The target is a dinitrogenase iron-molybdenum cofactor biosynthesis domain-containing protein from Syntrophomonadaceae: MLIAIPKEGDMVCAHFGHCEEFTLYDTNAKTLKSVANPGHQPGFLPGFLKELGVELVIAGGMGGRAQDLFATQGIQLIVGISGSIDDVIVRFKKDELVSSGEVCSEHAHAGDCHS

The starting design is an 82-residue minibinder: PTRPEREAEERILMRMQNRANKLVAGFIREEGGMSKAARLKRARRIVRKLRKLRDRARRHGFPDIEDNAKAFMKVAREEANQ

The two are predicted to dock like this:
Amino acid sequence: MLIAIPKEGDMVCAHFGHCEEFTLYDTNAKTLKSVANPGHQPGFLPGFLKELGVELVIAGGMGGRAQDLFATQGIQLIVGISGSIDDVIVRFKKDELVSSGEVCSEHAHAGDCHS
Amino acid sequence: PTRPEREAEERILMRMQNRANKLVAGFIREEGGMSKAARLKRARRIVRKLRKLRDRARRHGFPDIEDNAKAFMKVAREEANQ
């Protein structure tokens, strides 16, 4: 699975699409790679992440239109996440990430998220 | 230009953009073993295609596509330096 995490420095960005970079985390190869954010055209980013093979985005904040564009591309979301990239990856491996509900595309709350 | 002519040009530009996106994504996904010089050569080739897209988008009045091509040239150049 390929995961994209928008970042500023070593920290998850607070707002999707405004970050300088994102981390690509490949869970199969267990590799991390930084990629420059192509930036100013948020409607192009979900399509580009799909072309990269991204299946999941872990982000801080994301508006409803951006969520719709990711859903169109079949990319899953975990939103409302903060902290360092390394900490977020550790929490993901432990199944401890919980979407904050306002932008979550998953459906069930209790029982689906483990921390 | 007429509305059908502008729509036809947009389709051409979108095909060029899709092709360029695949080249950039493939470059990013490239497994190790490529020398720095080989990466720079590949990035220069990708940048040339993106420059053609940028210039055509500018000529035909598609500023969003023009800006996207500029942004992906930066991505390709930075990828070569990793």

The site on the target has three parts: a helical face carrying Phe44, Phe48, Glu51 and Leu52, a strand region that includes Lys33 through Ala36, and a loop with Pro38, Gly39 and Gln41. The starting binder lays helix 1 mainly against the helical face, while helix 3 reaches the target's Pro38, both phenylalanines and Lys33. All structures and binding outcomes here are computed, not measured.

The first candidate makes two mutations in helix 3 of the starting design, Phe72Met and Glu78Gln, and outperforms it in silico. Met72 keeps the ring's contacts with target Pro38 and Phe48 and adds Phe44, while position 78 only grazes target Ala36 in either form. Neither mutation can be credited alone, and both enter the running best.

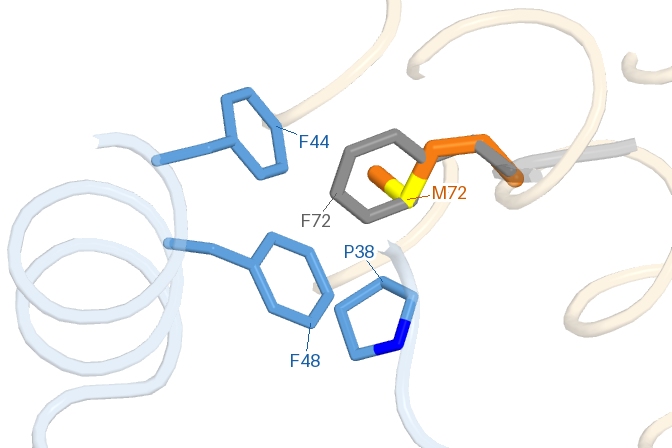
Phe72Met beside target Pro38, Phe44 and Phe48, with the old side chain gray, the new one orange and target residues blue. These views use one predicted model apiece and draw its polar contacts as dashes; the text goes by what most predictions agree on, which may be fewer bonds.

Ala71Gly, also in helix 3, outperforms the running best by a wide computed margin and is kept. Alanine rests on target Pro38, whereas glycine hardly reaches it. Binder Asp64 now meets target Phe44, and binder Lys74 hydrogen-bonds to the backbone of target Asn37, though other contacts lapse. Removing the methyl group may let the helix settle more comfortably against the loop.

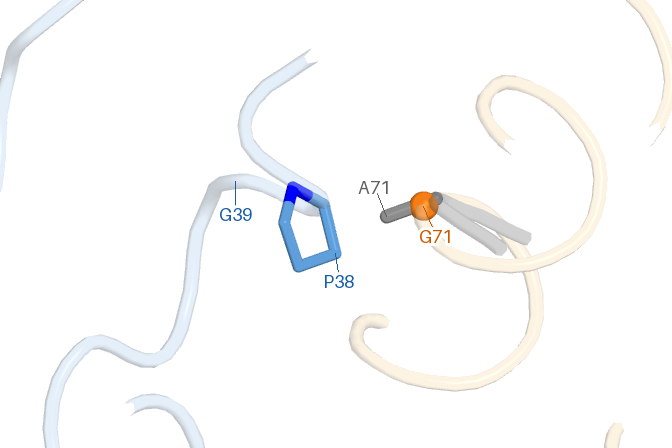
Ala71Gly with target Pro38 and Gly39.

One turn along, Val75Gln underperforms badly in silico. Valine lies against target Ala36 and Pro38, and glutamine exchanges that packing for a hydrogen bond to the Ala36 backbone. The contacts just gained by binder Asp64 and Lys74 also disappear. This spot seems to suit a compact nonpolar side chain, and valine stays.

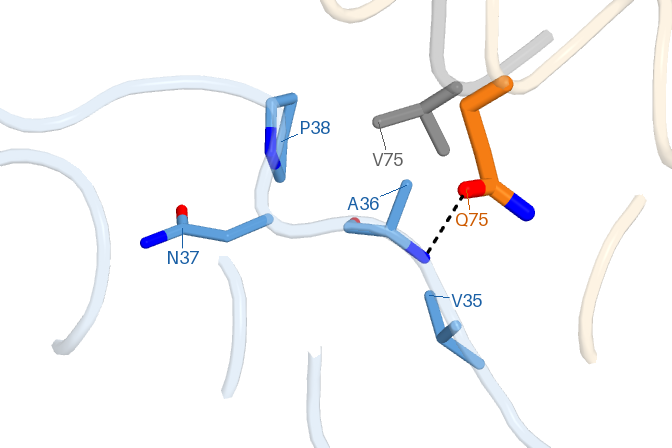
Val75Gln with target Val35 through Pro38.

The next candidate pairs Lys22Asp with Ile28Thr in helix 1 and heavily underperforms in the predictions. Beforehand, Lys22 touches target Glu51, and Ile28 sits against target Lys33, Val35 and Leu52. The mutant cannot be placed reliably, so it offers no new contacts to interpret. Repulsion between acids and lost hydrophobic surface are both plausible causes. The pair is dropped.

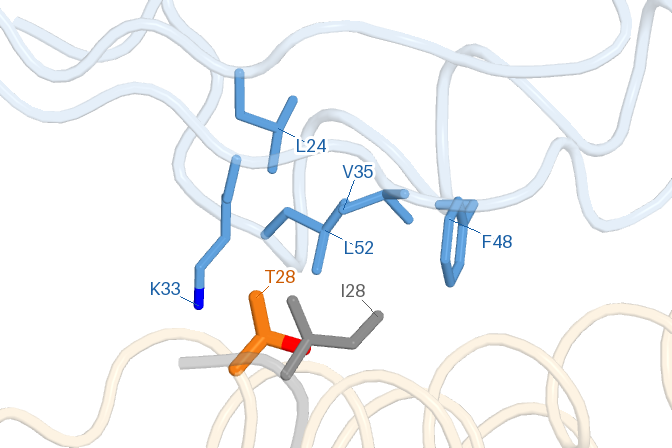
Ile28Thr among target Leu24, Lys33, Val35, Phe48 and Leu52.

With Asn21Val in helix 1 and Asn68Leu in helix 3, the binder outperforms the running best in silico. Position 21 extends its reach from target Phe48 to Phe44 and Glu51, and position 68 adds target Gly39 and Gln41 to its Phe44 contact. Binder Gln78 also gains hydrogen bonds to target Glu21 and the Ala36 backbone. At one or both positions, a nonpolar group may cover the aromatic patch better than an amide, although the two effects are not separated here. Both mutations carry forward.

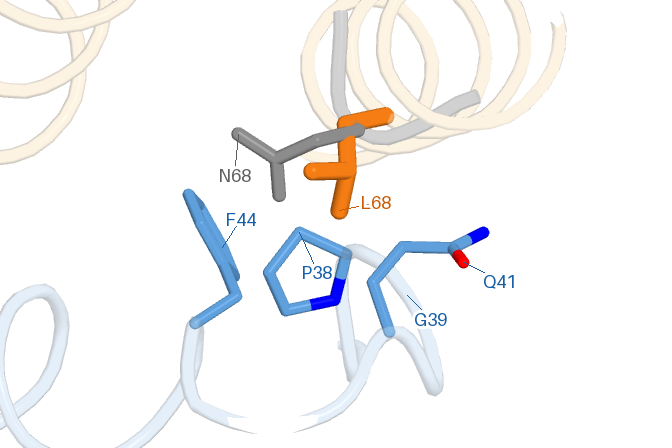
Asn68Leu with target Pro38, Gly39, Gln41 and Phe44.

Arg29Tyr, in helix 1, strongly underperforms in silico and is discarded. Arginine hydrogen-bonds to the backbone of target Glu51 and leans on Leu52. Tyrosine spreads across target Leu2, Leu24, Lys33 and Leu52 but gives up that bond. Broader packing apparently fails to compensate for arginine's hydrogen bond or its charge.

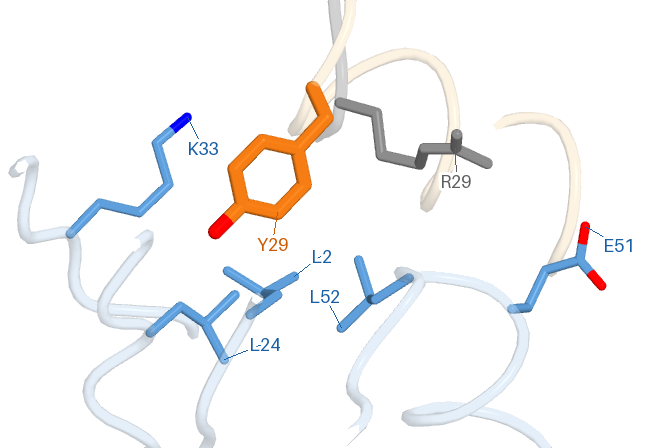
Arg29Tyr with target Leu2, Leu24, Lys33, Glu51 and Leu52.

Met72Ala gives a candidate that underperforms by a large modelled margin. Methionine reaches target Phe44, while alanine merely brushes Pro38. Helix 1 gains packing on target Phe48, but binder Leu68 loses target Gln41 and binder Gln78 loses its bond to target Glu21. Methionine, which is retained, may fill space that keeps helix 3 seated.

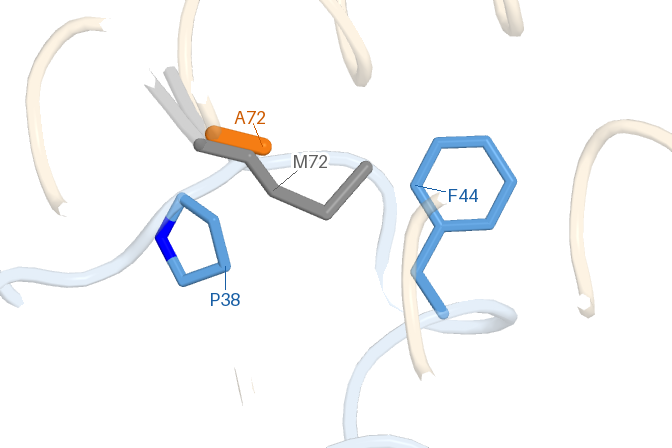
Met72Ala with target Pro38 and Phe44.

Leu68Ile performs about level with the running best in silico. The isomer keeps target Gln41 and Phe44 and lets go of Gly39, suggesting that the exact branching matters little here. Leucine remains.

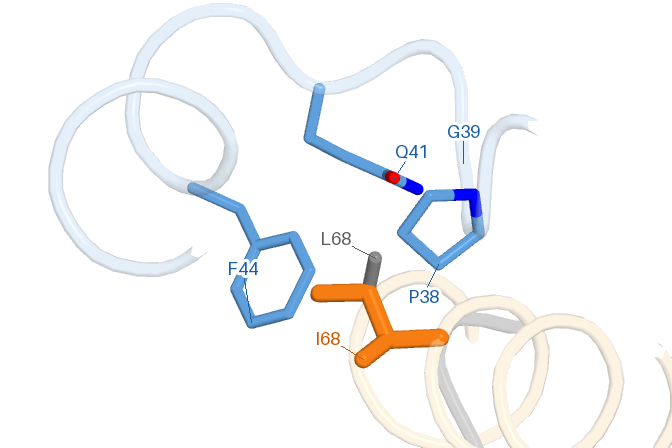
Leu68Ile near target Pro38, Gly39, Gln41 and Phe44.

At the binder's C-terminus, Gln82His leaves predicted performance essentially unchanged and is not adopted. Glutamine skims target Ser34, and histidine skims both Lys33 and Ser34. Such glancing contacts probably contribute little.

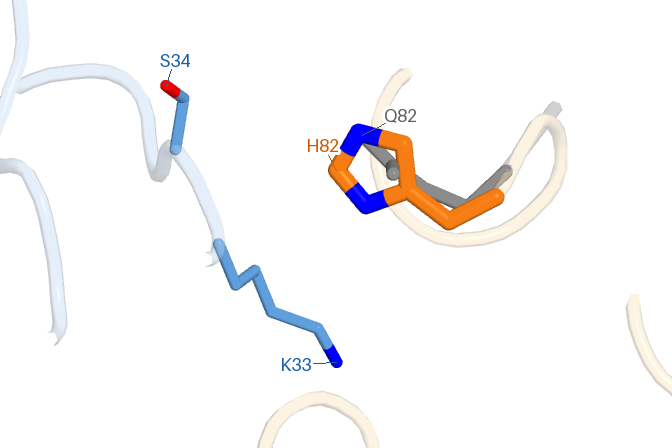
Gln82His with target Lys33 and Ser34.

Back in helix 3, Met72Trp underperforms sharply in silico. With methionine, this position rests on target Phe44, but with tryptophan the binder has no dependable placement on the target, so contacts cannot explain the result. The rigid double ring may simply be too large for the space. The running best keeps methionine.

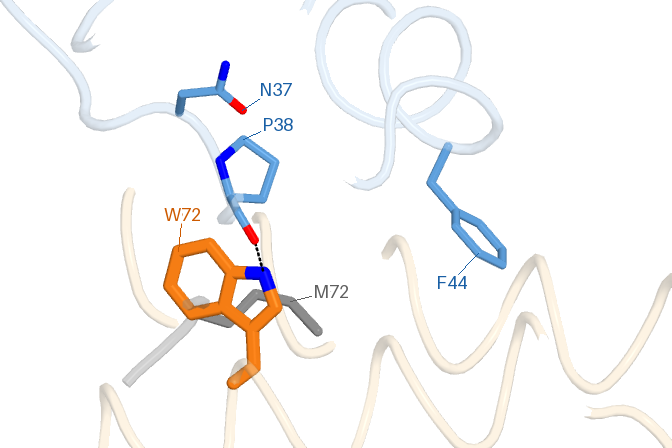
Met72Trp with target Asn37, Pro38 and Phe44.

Together, the helix 1 mutations Gln17Phe and Arg29Leu underperform severely in silico. Phe17 turns a faint contact with target Phe44 into proper packing. Leu29 keeps target Leu52 but cannot hydrogen-bond to the Glu51 backbone through its side chain, and binder Val21, Lys22 and Ala25 each lose packing. The tyrosine result makes the loss of arginine a likely cause, though Phe17 may contribute. Neither is kept.

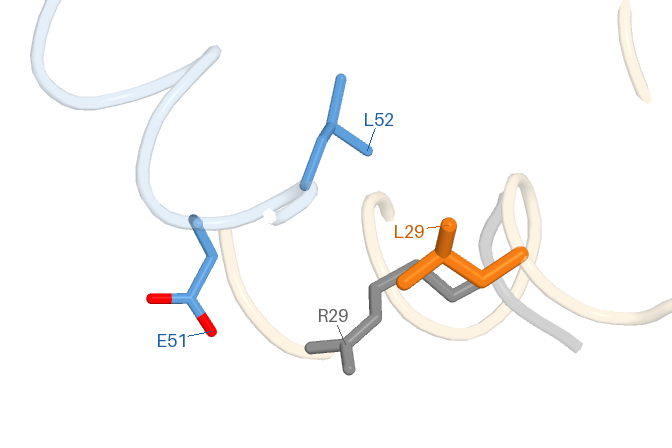
Arg29Leu with target Glu51 and Leu52.

Another helix 1 pair, Arg3Gln and Ala25Leu, greatly underperforms in the calculations and is set aside. Position 3 has no stable contact before or after. Ala25 fits against target Glu51 and Leu52, and leucine adds Phe48. However, binder Val21 loses target Phe48 and Glu51, and binder Lys22 loses Glu51 too. The larger side chain may wedge its neighbors off the surface.

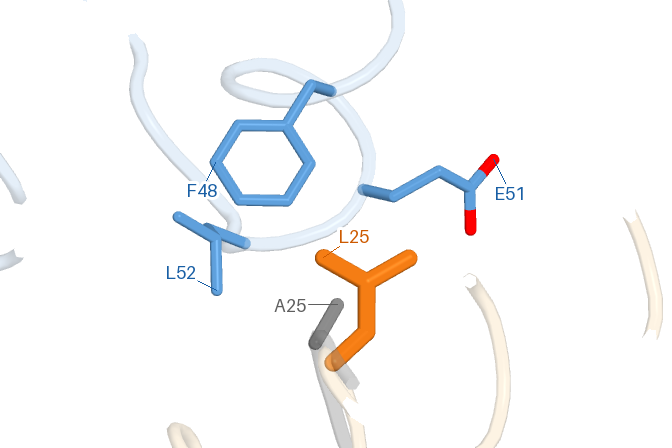
Ala25Leu with target Phe48, Glu51 and Leu52.

Near the end of helix 3, Glu79Met outperforms the running best in silico and joins it. Glutamate forms a salt bridge with target Lys33, whereas methionine lies against target Val35. Binder Val75 now also reaches Val35, binder Val24 meets target Phe48, and binder Gln78 bonds to the backbone of target Ser34, while binder Arg29 slips off target Leu52. Covering the nonpolar valine may be worth more than a salt bridge that competes with water.

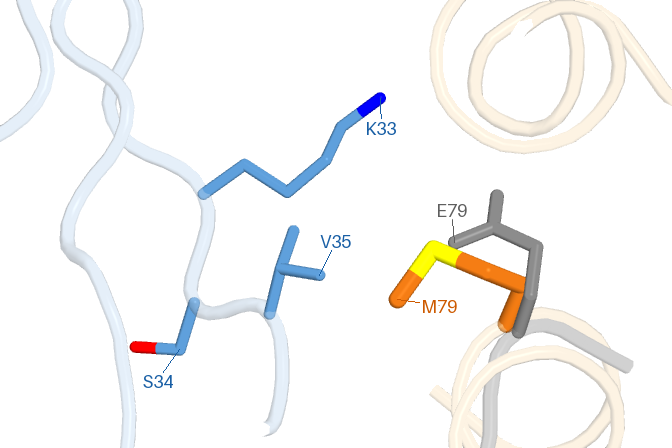
Glu79Met with target Lys33, Ser34 and Val35.

A candidate combining Leu68Lys and Met72Tyr in helix 3 underperforms by a wide margin in silico. Lys68 holds target Phe44 but loses Gly39 and Gln41. Met72 by now only grazes target Pro38 and Phe44, and tyrosine presses against both as well as Phe48. Meanwhile, binder Val21, Lys22 and Glu31 each lose a contact. The ring may push helix 1 out of position, or lysine's charge may sit poorly beside the aromatic patch. Both mutations are dropped.

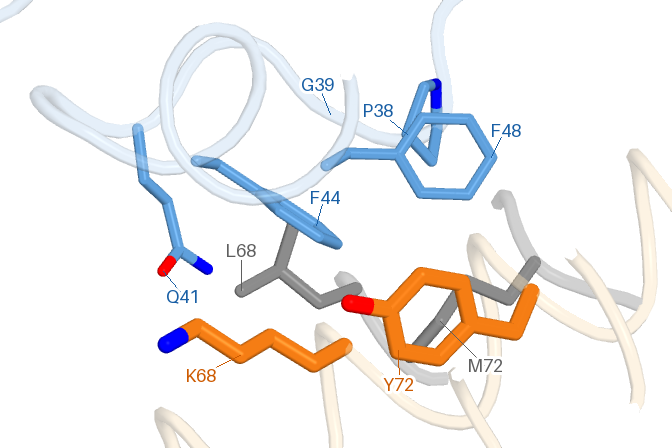
Leu68Lys and Met72Tyr with target Pro38, Gly39, Gln41, Phe44 and Phe48.

Gln17Met with Ile28Val, both in helix 1, roughly ties the running best in silico. Position 17 stays at the fringe of target Phe44. Val28 keeps the backbone hydrogen bond to target Lys33 and the packing against Leu52, though it no longer reaches Val35, and binder Val24 loses target Phe48. A slightly smaller nonpolar residue appears tolerable at position 28, but neither mutation is adopted.

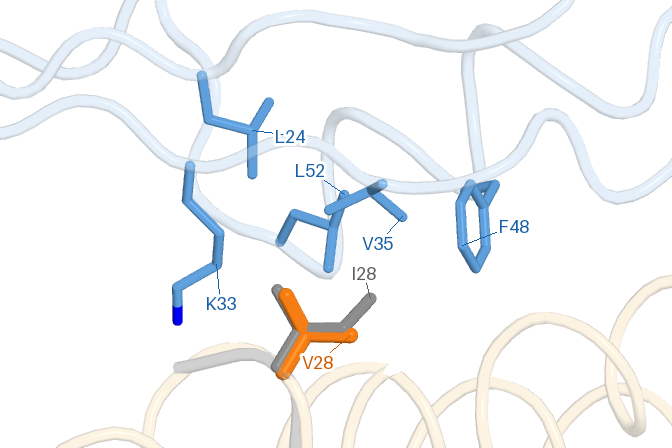
Ile28Val among target Leu24, Lys33, Val35, Phe48 and Leu52.

At the same position, Ile28Glu strongly underperforms in silico. Glutamate retains the backbone bond to target Lys33 and the Leu52 contact, trades Val35 for Leu24, and adds packing and a salt bridge with Lys33. Binder Glu31 loses its own packing against that lysine. Placing a charge among nonpolar residues probably costs more than the salt bridge returns, and isoleucine stays.

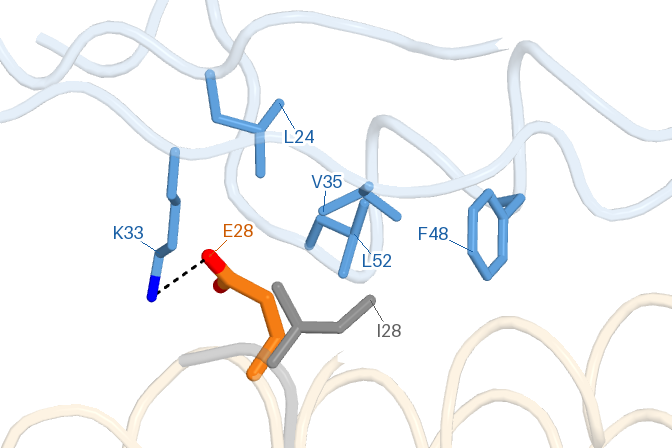
Ile28Glu among target Leu24, Lys33, Val35, Phe48 and Leu52.

The helix 3 pair Leu68Asn and Lys74Arg makes little computed difference and is not carried forward. Asn68 keeps target Phe44 but loses Gly39 and Gln41, while position 74 swaps packing against target Ala36 for a hydrogen bond to the Asn37 backbone. Other binder residues gain contacts with the target's two phenylalanines and lose some with Lys33 and Val35. The tie hints that Asn21Val mattered more than Asn68Leu in their shared gain, although Arg74 could be masking a loss here.

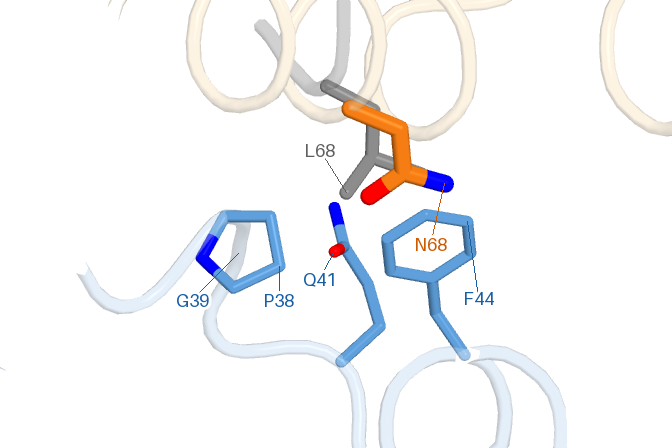
Leu68Asn with target Pro38, Gly39, Gln41 and Phe44.

The overall best is the candidate that added Glu79Met. It also carries Asn21Val, Asn68Leu, Ala71Gly, Phe72Met and Glu78Gln, has a confidently modelled interface, and far outperforms the starting design in silico.

Its sequence is: PTRPEREAEERILMRMQNRAVKLVAGFIREEGGMSKAARLKRARRIVRKLRKLRDRARRHGFPDIEDLAKGMMKVARQMANQ

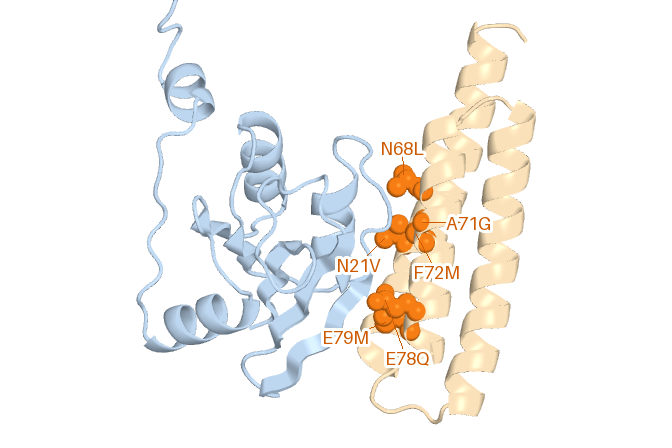
The whole final complex, with the target pale blue, the binder pale orange and the side chains that differ from the start as orange spheres.

For this target, the predictions favor two helices that present small to medium nonpolar side chains, with polar contacts around the edge. On binder helix 1, Val21 and Val24 cover the target's aromatic patch, a small Ala25 fits against target Glu51 and Leu52, and position 28 suits isoleucine or valine. Binder Lys22 and Glu31 form salt bridges with target Glu51 and Lys33 respectively, and Arg29 bonds to the Glu51 backbone. Both candidates lacking that arginine fare far worse.

On binder helix 3, the predictions favor glycine at 71 beside target Pro38, a flexible methionine at 72, a compact valine at 75 and methionine at 79 over target Val35, while Gln78 hydrogen-bonds to the target's strands. Position 68 seems to accept several uncharged side chains of medium size, and position 82 appears to matter little. The choices to avoid are an acid at 28, glutamine at 75, and either a tiny or a very large residue at 72. Bulk at 25, an acid at 22, threonine at 28, lysine at 68 and tyrosine at 72 are also suspect, though each appears only alongside another mutation. Extra contacts at one position often fail to improve predicted binding when other binder residues lose theirs.